# Minibinder design against mobilization protein MobC from Motilibacter

Target sequence: MDEASGPAEQGSRAGESPAVGRHREHQFPGRPHRVHARFTVEEWVELTQAAERAGLTPTGYVAASAMATARGTTPPVGSVARDALGELMDARRALTAFATNVNQAAKVLNSGGEAPEWLARAAGLSGQAVRRIDKATIELMRKMP

Starting binder sequence: PEDYKDLAKIFKEIFEELFEEFFEEIKEPDGDDPKDEKALRIFKKLAKELFNSFLDVFEAFLKKLELADK

Structure prediction before any mutation:
């Protein structure tokens, strides 16, 4: 005698709410069709390296590359640009915080007189560095699919 | 790996140029101005925090270059 459906009264009104993690991990069906392909050792090494650069498993790389060819679109390319973009954003964030903190310190120093001029210039140099990072970021974004 | 080499070079140039100019700005403070001494302590603290953040980024580039070289 199985109560497979569980308590029906607990829909929307019982004091029990679904835990956030109780969301069923809704999985779309994967790719259900298979192709059996064979590679030489040299081909396998090259394939594995290309897949790793694209952030894909070898099987995922093969599927994505075949579909790109079939669709006339760009095959999967490395995720190096996305990884590097995050690192550039972190550096940009640090420069912006530095400039903000320097300007705040200058305000505190000015409460009793003038802050040294070189302190404000240091904040300005950070702005120049941010512009160089932004330029590098634009170039990386041009490489992203 | 060449993309990470290029990025590491750009980051190194930014780091060197930025901190070379910082060094020039505070290399010879004006006389015995007490505000310069207090400002220098504050700047050293903030610059250390910035240096540590840049080193973390640079280390990340080097790790990815090392992994990509395999």
């Amino acid at each position: 005698m199985d109560e497979a459906s569980g308590p029906a009264e607990q829909g929307s009104r019982a004091g029990e709410s679904p835990a956030v993690g109780r969301h069923r991990e809704h999985q779309f069906p994967g790719r259900p069709h298979r192709v059996h392909a064979r590679f030489t050792v040299e081909e396998w090494v090259e394939l594995t390296q290309a897949a790793e650069r694209a952030g894909l498993t070898p099987t995922g790389y093969v599927a994505a590359s075949a579909m790109a060819t079939a669709r006339g679109t760009t095959p999967p390319v490395g995720s190096v640009a996305r990884d590097a973009l995050g690192e550039l954003m972190d550096a940009r964030r640090a420069l912006t915080a530095f400039a903000t903190n320097v300007n705040q310190a200058a305000k505190v120093l000015n409460s009793g007189g003038e802050a040294p001029e070189w302190l404000a210039r240091a904040a300005g140099l950070s702005g120049q560095a941010v512009r160089r990072i932004d330029k590098a970021t634009i170039e990386l974004m041009r490489k992203m699919p | 790996p060449e993309d990470y080499k290029d990025l590491a070079k750009i980051f190194k140039e930014i780091f060197e140029e930025l901190f070379e100019e910082f060094f020039e700005e505070i290399k010879e403070p004006d006389g015995d101005d007490p505000k310069d001494e207090k400002a220098l302590r504050i700047f050293k603290k903030l610059a250390k925090e910035l240096f540590n953040s840049f080193l973390d980024v640079f280390e990340a580039f080097l790790k990815k270059l090392e992994l990509a070289d395999k």

All structures and outcomes below were computed, and none was confirmed by experiment.

## The hydrophobic surface around target W118 and F98

The first mutant changed A to L at position 39, in the binder's second helix, and predicted affinity fell. A39 had rested against the target's P116 and W118. With leucine there, the binder could not be placed reliably on the target. A larger hydrophobic side chain is a reasonable match for such neighbors, so the contacts did not explain the loss. The starting design remained the current lead.

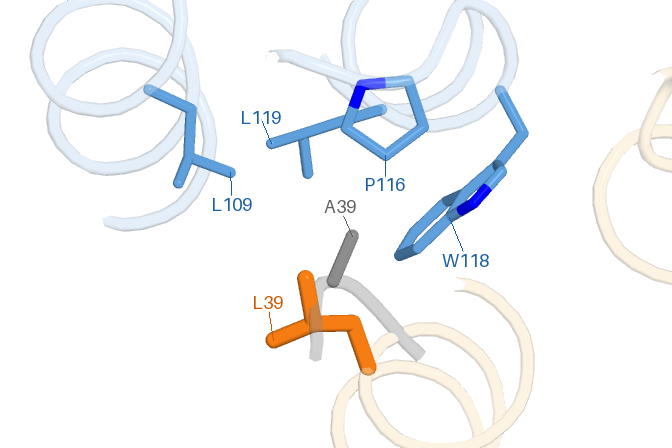
A to L at binder position 39 beside target L109, P116, W118 and L119, with the old side chain in gray, the new one in orange and target residues in blue. Dashes in these pictures mark polar contacts in a single prediction; only those that persist from model to model count as bonds in the text.

Combining D to I at position 3, E to I at position 25 and L to D at position 46 lowered predicted affinity. In the binder's first helix, D3 had formed a salt bridge with target K143, and E25 another with target R121. In the second helix, L46 had lain against the target's F98, N101 and V102. The mutant had no dependable bound structure. Lost charge pairs or a carboxylate on a largely nonpolar surface could each have been responsible.

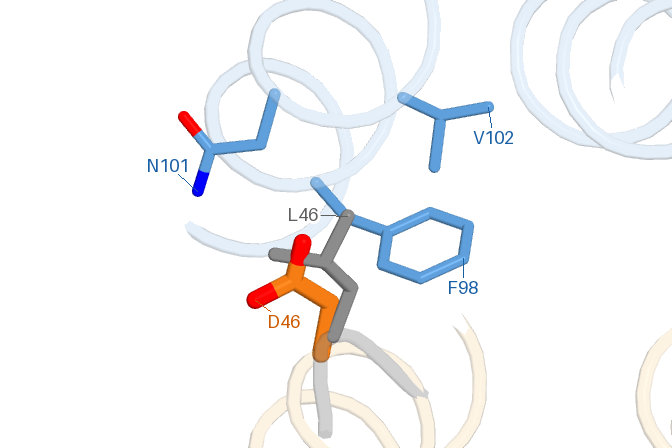
L to D at binder position 46, with target F98, N101 and V102.

With F to Q at position 22 and I to W at position 26, both in the first helix, predicted affinity dropped. Binder F22 had covered the target's F98, A122 and L125, while I26 had touched target W118. The binding mode became uncertain. Polar glutamine may have replaced the aromatic ring poorly, or tryptophan may have been too bulky, but neither was tested alone.

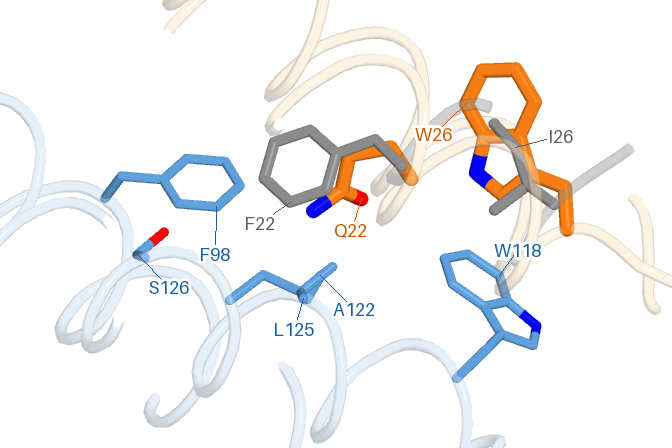
F to Q at binder position 22 and I to W at position 26, overlaid on the earlier design's pose, with target F98, W118, A122 and L125.

Predicted affinity fell when E to D at position 17 was paired with L to D at position 46. Binder E17, in the first helix, had made a salt bridge with target R132, and aspartate offers the same charge with less reach. No clear complex emerged. This mutant again put a charge where leucine had met target F98 and V102, making position 46 a plausible but unproven cause.

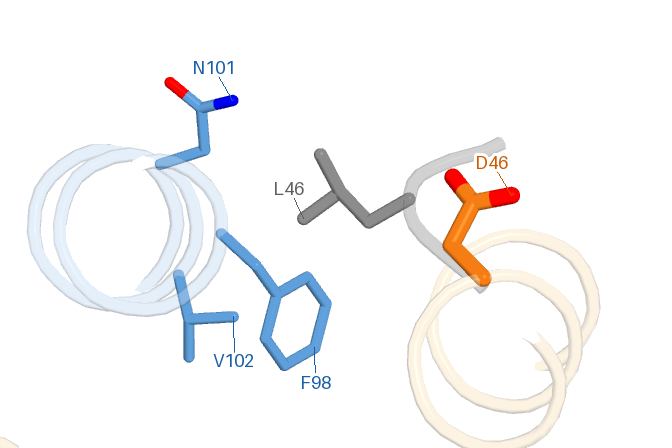
L to D at binder position 46, shown against target F98, N101 and V102.

## The acidic patch at target D83 and E87

A mutant carrying P to I at position 29 and K to I at position 64 had lower predicted affinity. Binder P29 sat in the loop between the helices and had no consistent contact with the target. K64, near the end of the second helix, had formed salt bridges with target D83 and E87. Isoleucine cannot make those bridges, and losing proline may have loosened the loop. The mutant's position on the target was unresolved.

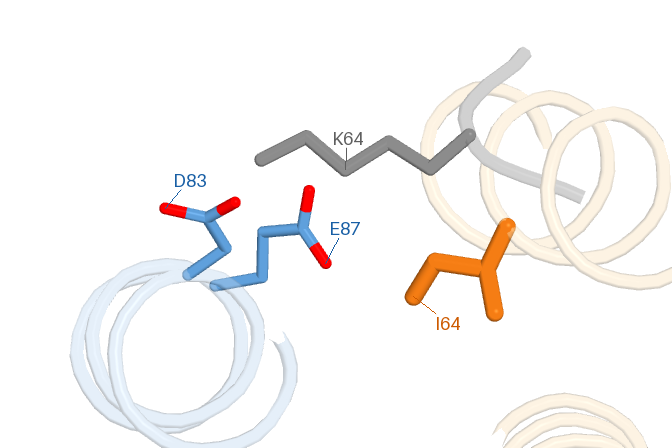
K to I at binder position 64, overlaid on the earlier design's pose, with target D83 and E87.

On its own, K to I at position 64 also reduced predicted affinity. The complex was again uncertain, so the loop change was not needed for a loss. The starting design probably depended on a polar partner for the target's acidic patch, and this mutant removed one without supplying another.

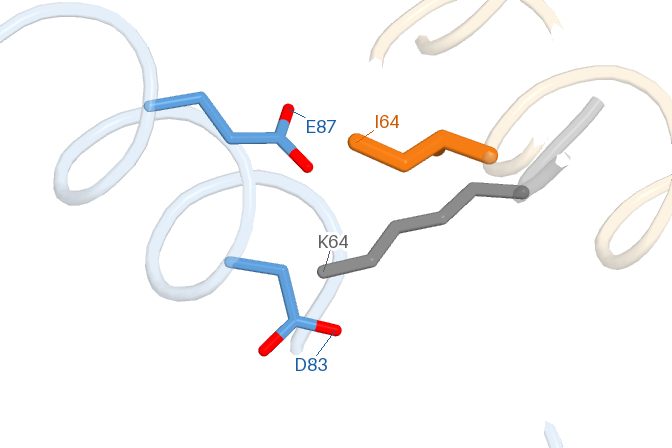
The single change of K to I at binder position 64, laid onto the earlier design's pose beside target D83 and E87.

## The central helix faces and their flanks

Three changes in the second helix, A to L at position 39, F to L at position 43 and A to E at position 47, together brought predicted affinity down. Binder F43 had nestled among the target's F98, W118, L119 and A122, and A47 had only grazed target F98. No trustworthy arrangement was found. A smaller side chain at 43 or a charge at 47 might have disturbed this nonpolar region, although the change at 39 had already caused a loss by itself.

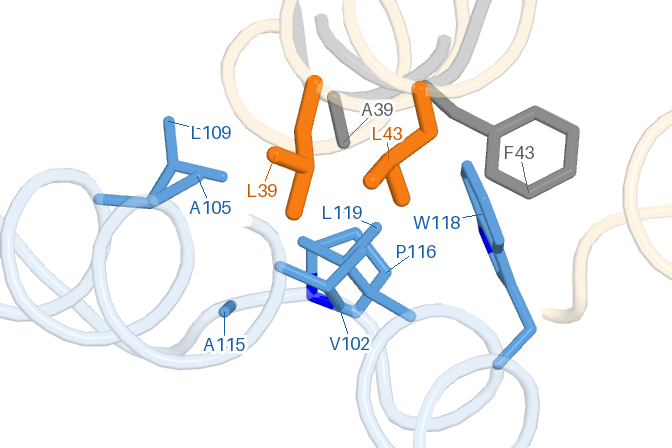
F to L at binder position 43 and A to L at position 39, overlaid on the earlier design's pose, with target residues including V102, L109, P116, W118 and L119.

Changing E to Q at position 13, E to D at position 17 and I to S at position 26 decreased predicted affinity. Both binder glutamates had paired with target R132, and the changes neutralized one and shortened the other. Serine also offered less hydrophobic surface to target W118 than I26 had. With no well-defined complex, these possible costs could not be separated.

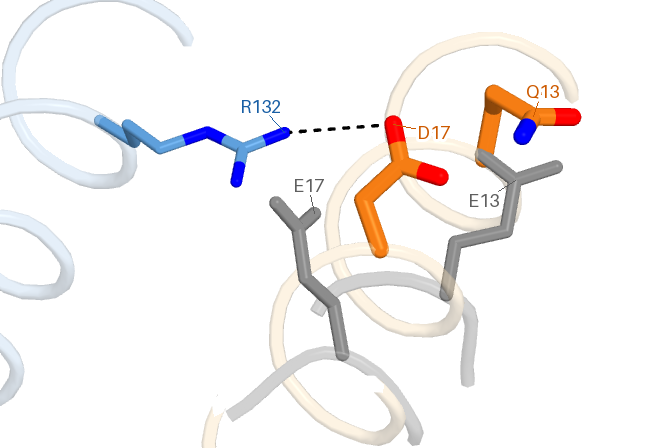
E to D at binder position 17 and E to Q at position 13, with target R132.

Predicted affinity declined with K to S at position 38. This lysine, early in the binder's second helix, had leaned on target L109, and without it the docking was uncertain. The long aliphatic stem of lysine can cover a leucine, so serine was perhaps too short. Serine also favors helices less.

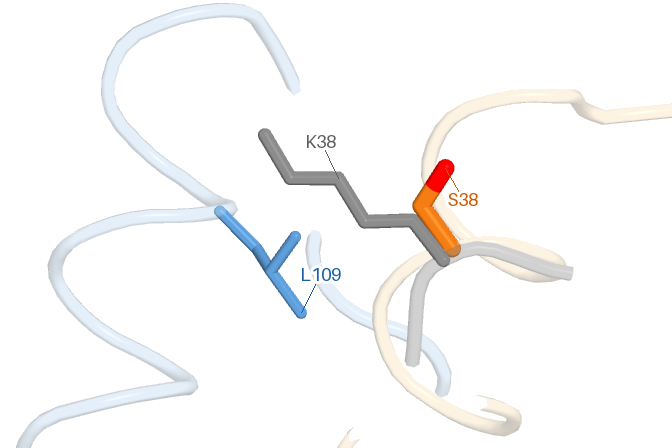
K to S at binder position 38, laid onto the earlier design's pose next to target L109.

The conservative change of L to I at position 46 lowered predicted affinity too. The fit that leucine had made with target F98, N101 and V102 gave way to an ill-defined complex. Isoleucine has the same size but branches nearer the backbone, which suggested that shape mattered here as well as hydrophobicity.

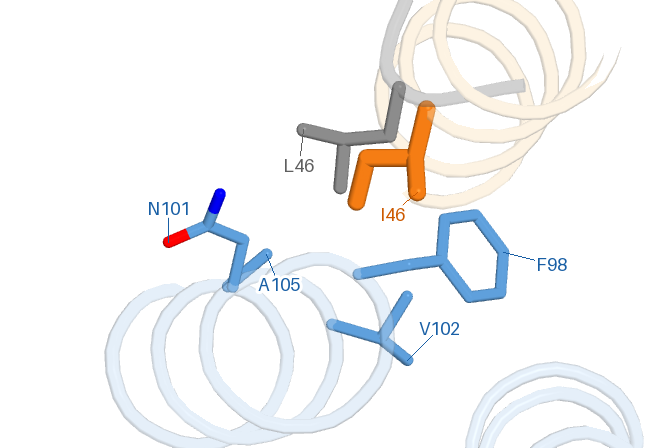
L to I at binder position 46, overlaid on the earlier design's pose, with target F98, N101, V102 and A105.

For A to M at position 39, predicted affinity went down. Methionine is flexible and nonpolar, a plausible partner for the target's P116 and W118, yet the binder found no convincing placement. As with leucine at this position, the contacts gave no clear reason.

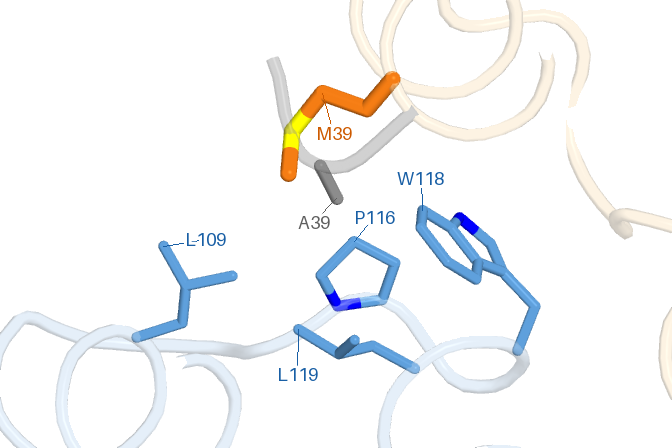
A to M at binder position 39, with target L109, P116, W118 and L119.

A mutant with L to F at position 7, A to M at position 39 and F to H at position 61 showed a fall in predicted affinity. Binder L7, in the first helix, had touched target A84 and L140, and F61, in the second, had lain on target A84 and E87. The bound structure was unreliable. Since methionine at 39 had caused a loss alone, little could be concluded about extra bulk at 7 or extra polarity at 61.

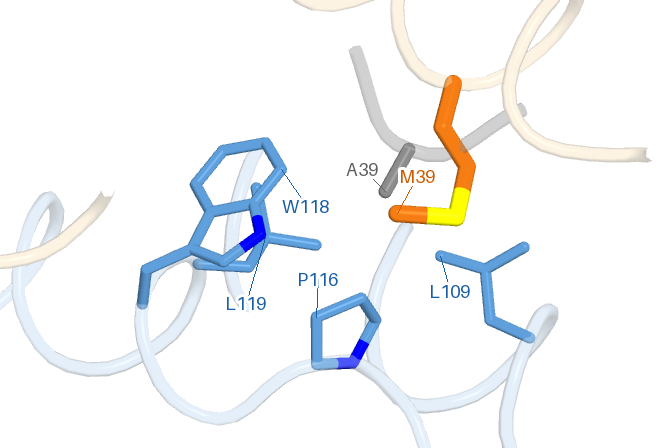
A to M at binder position 39, laid onto the earlier design's pose among target L109, P116, W118 and L119.

## The second helix, from target D83 to W118

When A to N at position 60 accompanied K to I at position 64, predicted affinity rose. Binder A60 had simply rested on target E87, whereas N60 also hydrogen-bonded to it. I64 gave up the lysine's salt bridges and sat against target D83 and A84. Elsewhere, binder Y4 reached target A81 and F61 reached target L88. Y4 lost its hydrogen bond to the backbone of target V80, and binder K35 and I42 eased away from target G113 and A105, respectively.

Isoleucine at 64 had lowered predicted affinity alone, so asparagine made the difference in this pairing, probably by giving target E87 a new polar partner. Asparagine was never tested alone. Both changes were kept, and this mutant became the current lead.

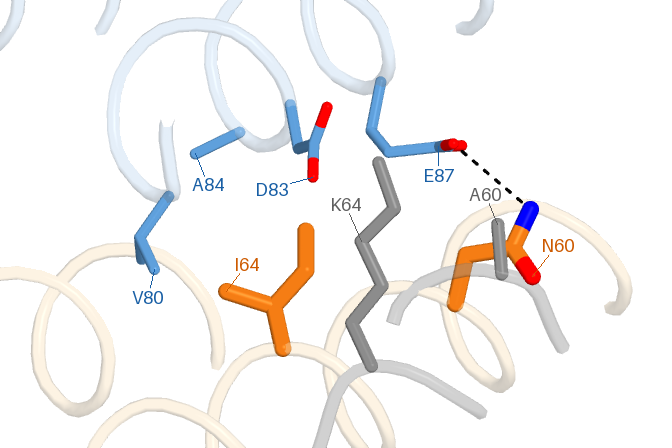
K to I at binder position 64 and A to N at position 60, with target V80, D83, A84 and E87.

Adding K to Y at position 35 and S to P at position 53 to the current lead made predicted affinity fall sharply. Both binder residues had been marginal contacts, K35 brushing target G112, G113 and E114, and S53 brushing target A94. The mutant had no credible binding mode. Proline lacks the backbone NH needed in the middle of a helix and likely distorted the second helix, though tyrosine may have contributed.

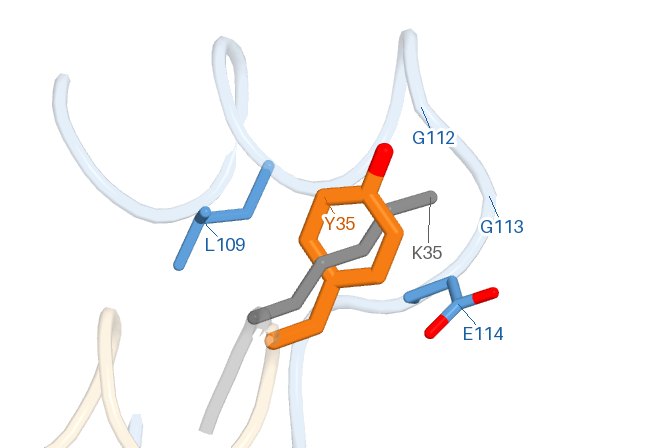
K to Y at binder position 35, with target L109, G112, G113 and E114.

A large drop in predicted affinity followed A to G at position 39 with L to D at position 46. Glycine removed the methyl group that had met target P116 and W118, and it tends to destabilize helices. Aspartate once more replaced the leucine facing target F98 and V102. The complex was poorly defined, and either change could have been the cause.

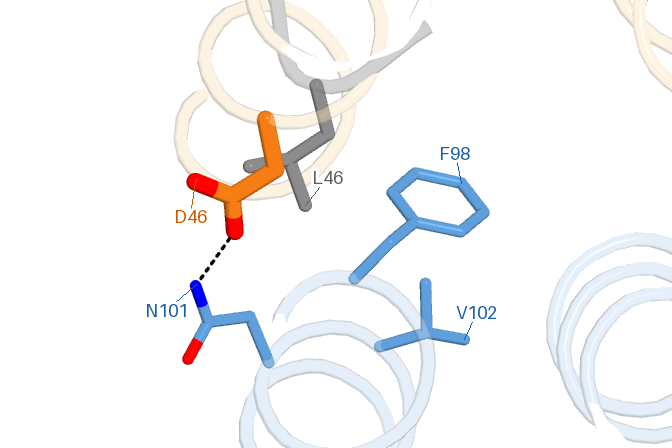
L to D at binder position 46, facing target F98, N101 and V102.

Predicted affinity was lower with E to L at position 21 and F to I at position 43. Binder E21, in the first helix, had lain against target L125, and F43 had spanned target F98, W118 and A122. The binder could not be located with confidence. Leucine seemed a reasonable neighbor for target L125, so losing the aromatic ring was the likelier cause, although it was not isolated.

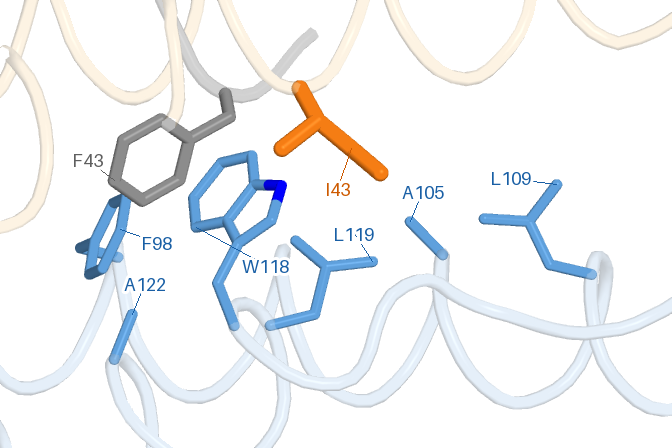
F to I at binder position 43, with target residues including F98, W118, L119 and A122.

The single change of A to V at position 47 raised predicted affinity greatly. Alanine had hardly reached target F98, while valine settled against it. The two added methyl groups probably filled a gap beside the ring without introducing a charge. This mutant, now carrying V47, N60 and I64, became the current lead.

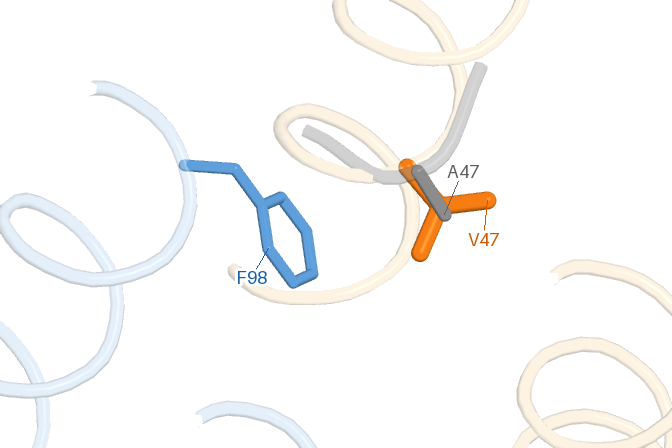
A to V at binder position 47, beside target F98.

## Packing around target W118 and A91

Together, E to I at position 25, A to L at position 39 and V to I at position 57 increased predicted affinity. Binder I25 lost the glutamate's salt bridge with target R121, stayed on W118 and gained A122. L39 kept the alanine's contacts with target P116 and W118 and extended to A105, A106 and L109. In the second helix, I57 added target D90 to the valine's contacts with E87 and A91. Binder I14 also picked up target A129.

Broader packing probably accounted for the gain, but no single change could be credited. Leucine at 39 had been unfavorable in the starting design, so its effect may have depended on the other changes now present. All three were carried into the current lead.

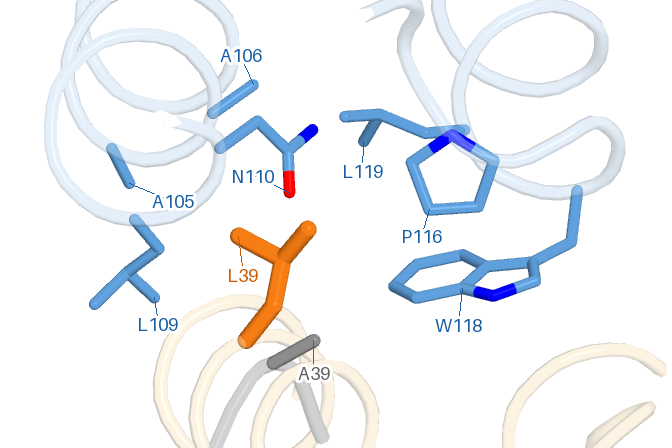
A to L at binder position 39, with target residues including A105, A106, L109, P116 and W118.

With F to L at position 54, in the second helix, predicted affinity stayed about level. Phenylalanine had touched target A91 and L95, and leucine kept only A91. Binder L18 also lost contact with target A129, and I25 with target A122. These contacts apparently mattered little in this design. The current lead retained F54.

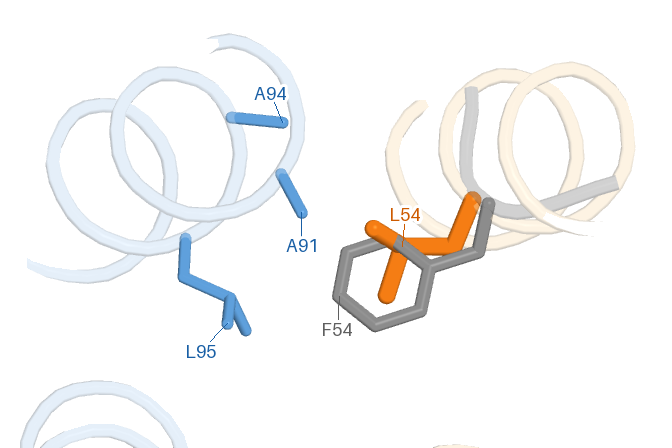
F to L at binder position 54, with target A91, A94 and L95.

## The resulting interface

The best design carried I25, L39, V47, I57, N60 and I64. Its predicted affinity was far above that of the starting design, and its interface was modelled with confidence.

Final binder sequence: PEDYKDLAKIFKEIFEELFEEFFEIIKEPDGDDPKDEKLLRIFKKLVKELFNSFLDIFENFLKILELADK

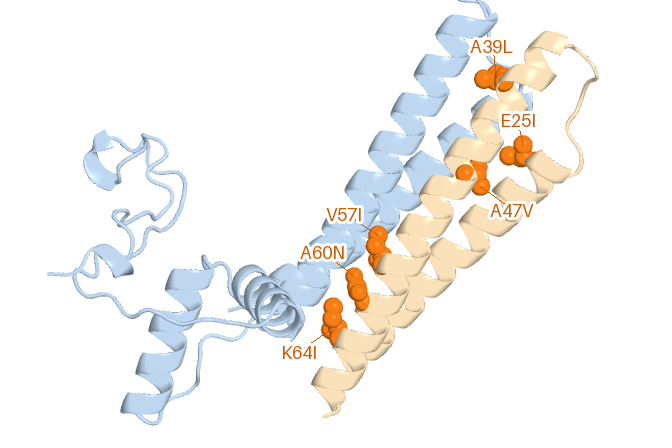
The whole final complex, with the target in pale blue, the binder in pale orange and the side chains that differ from the start as orange spheres.

The predictions favored a closely fitted hydrophobic core around target F98, formed by binder F22, F43, L46, V47 and L50. Valine at 47 gave the clearest gain, and position 46 preferred leucine even to isoleucine. Mutants that replaced the ring at 22 or 43 lost predicted affinity, though always alongside other changes. Position 54 accepted either phenylalanine or leucine.

Near target W118 and L109, the predictions favored a long side chain at binder position 38. Aliphatic residues at 25 and 39 were favored only in combination, in a design that also had isoleucine at 57 and the earlier gains. At the acidic patch, target E87 appeared to need a polar partner, supplied by binder K64 or by N60 paired with I64. The best design also kept salt bridges from binder D3 to target K143 and from binder E17 to target R132.

The predictions argued against removing a polar partner from the acidic patch without replacing it. On the weaker evidence of combined changes, they also disfavored acidic residues facing target F98, and proline or glycine within the binder's second helix.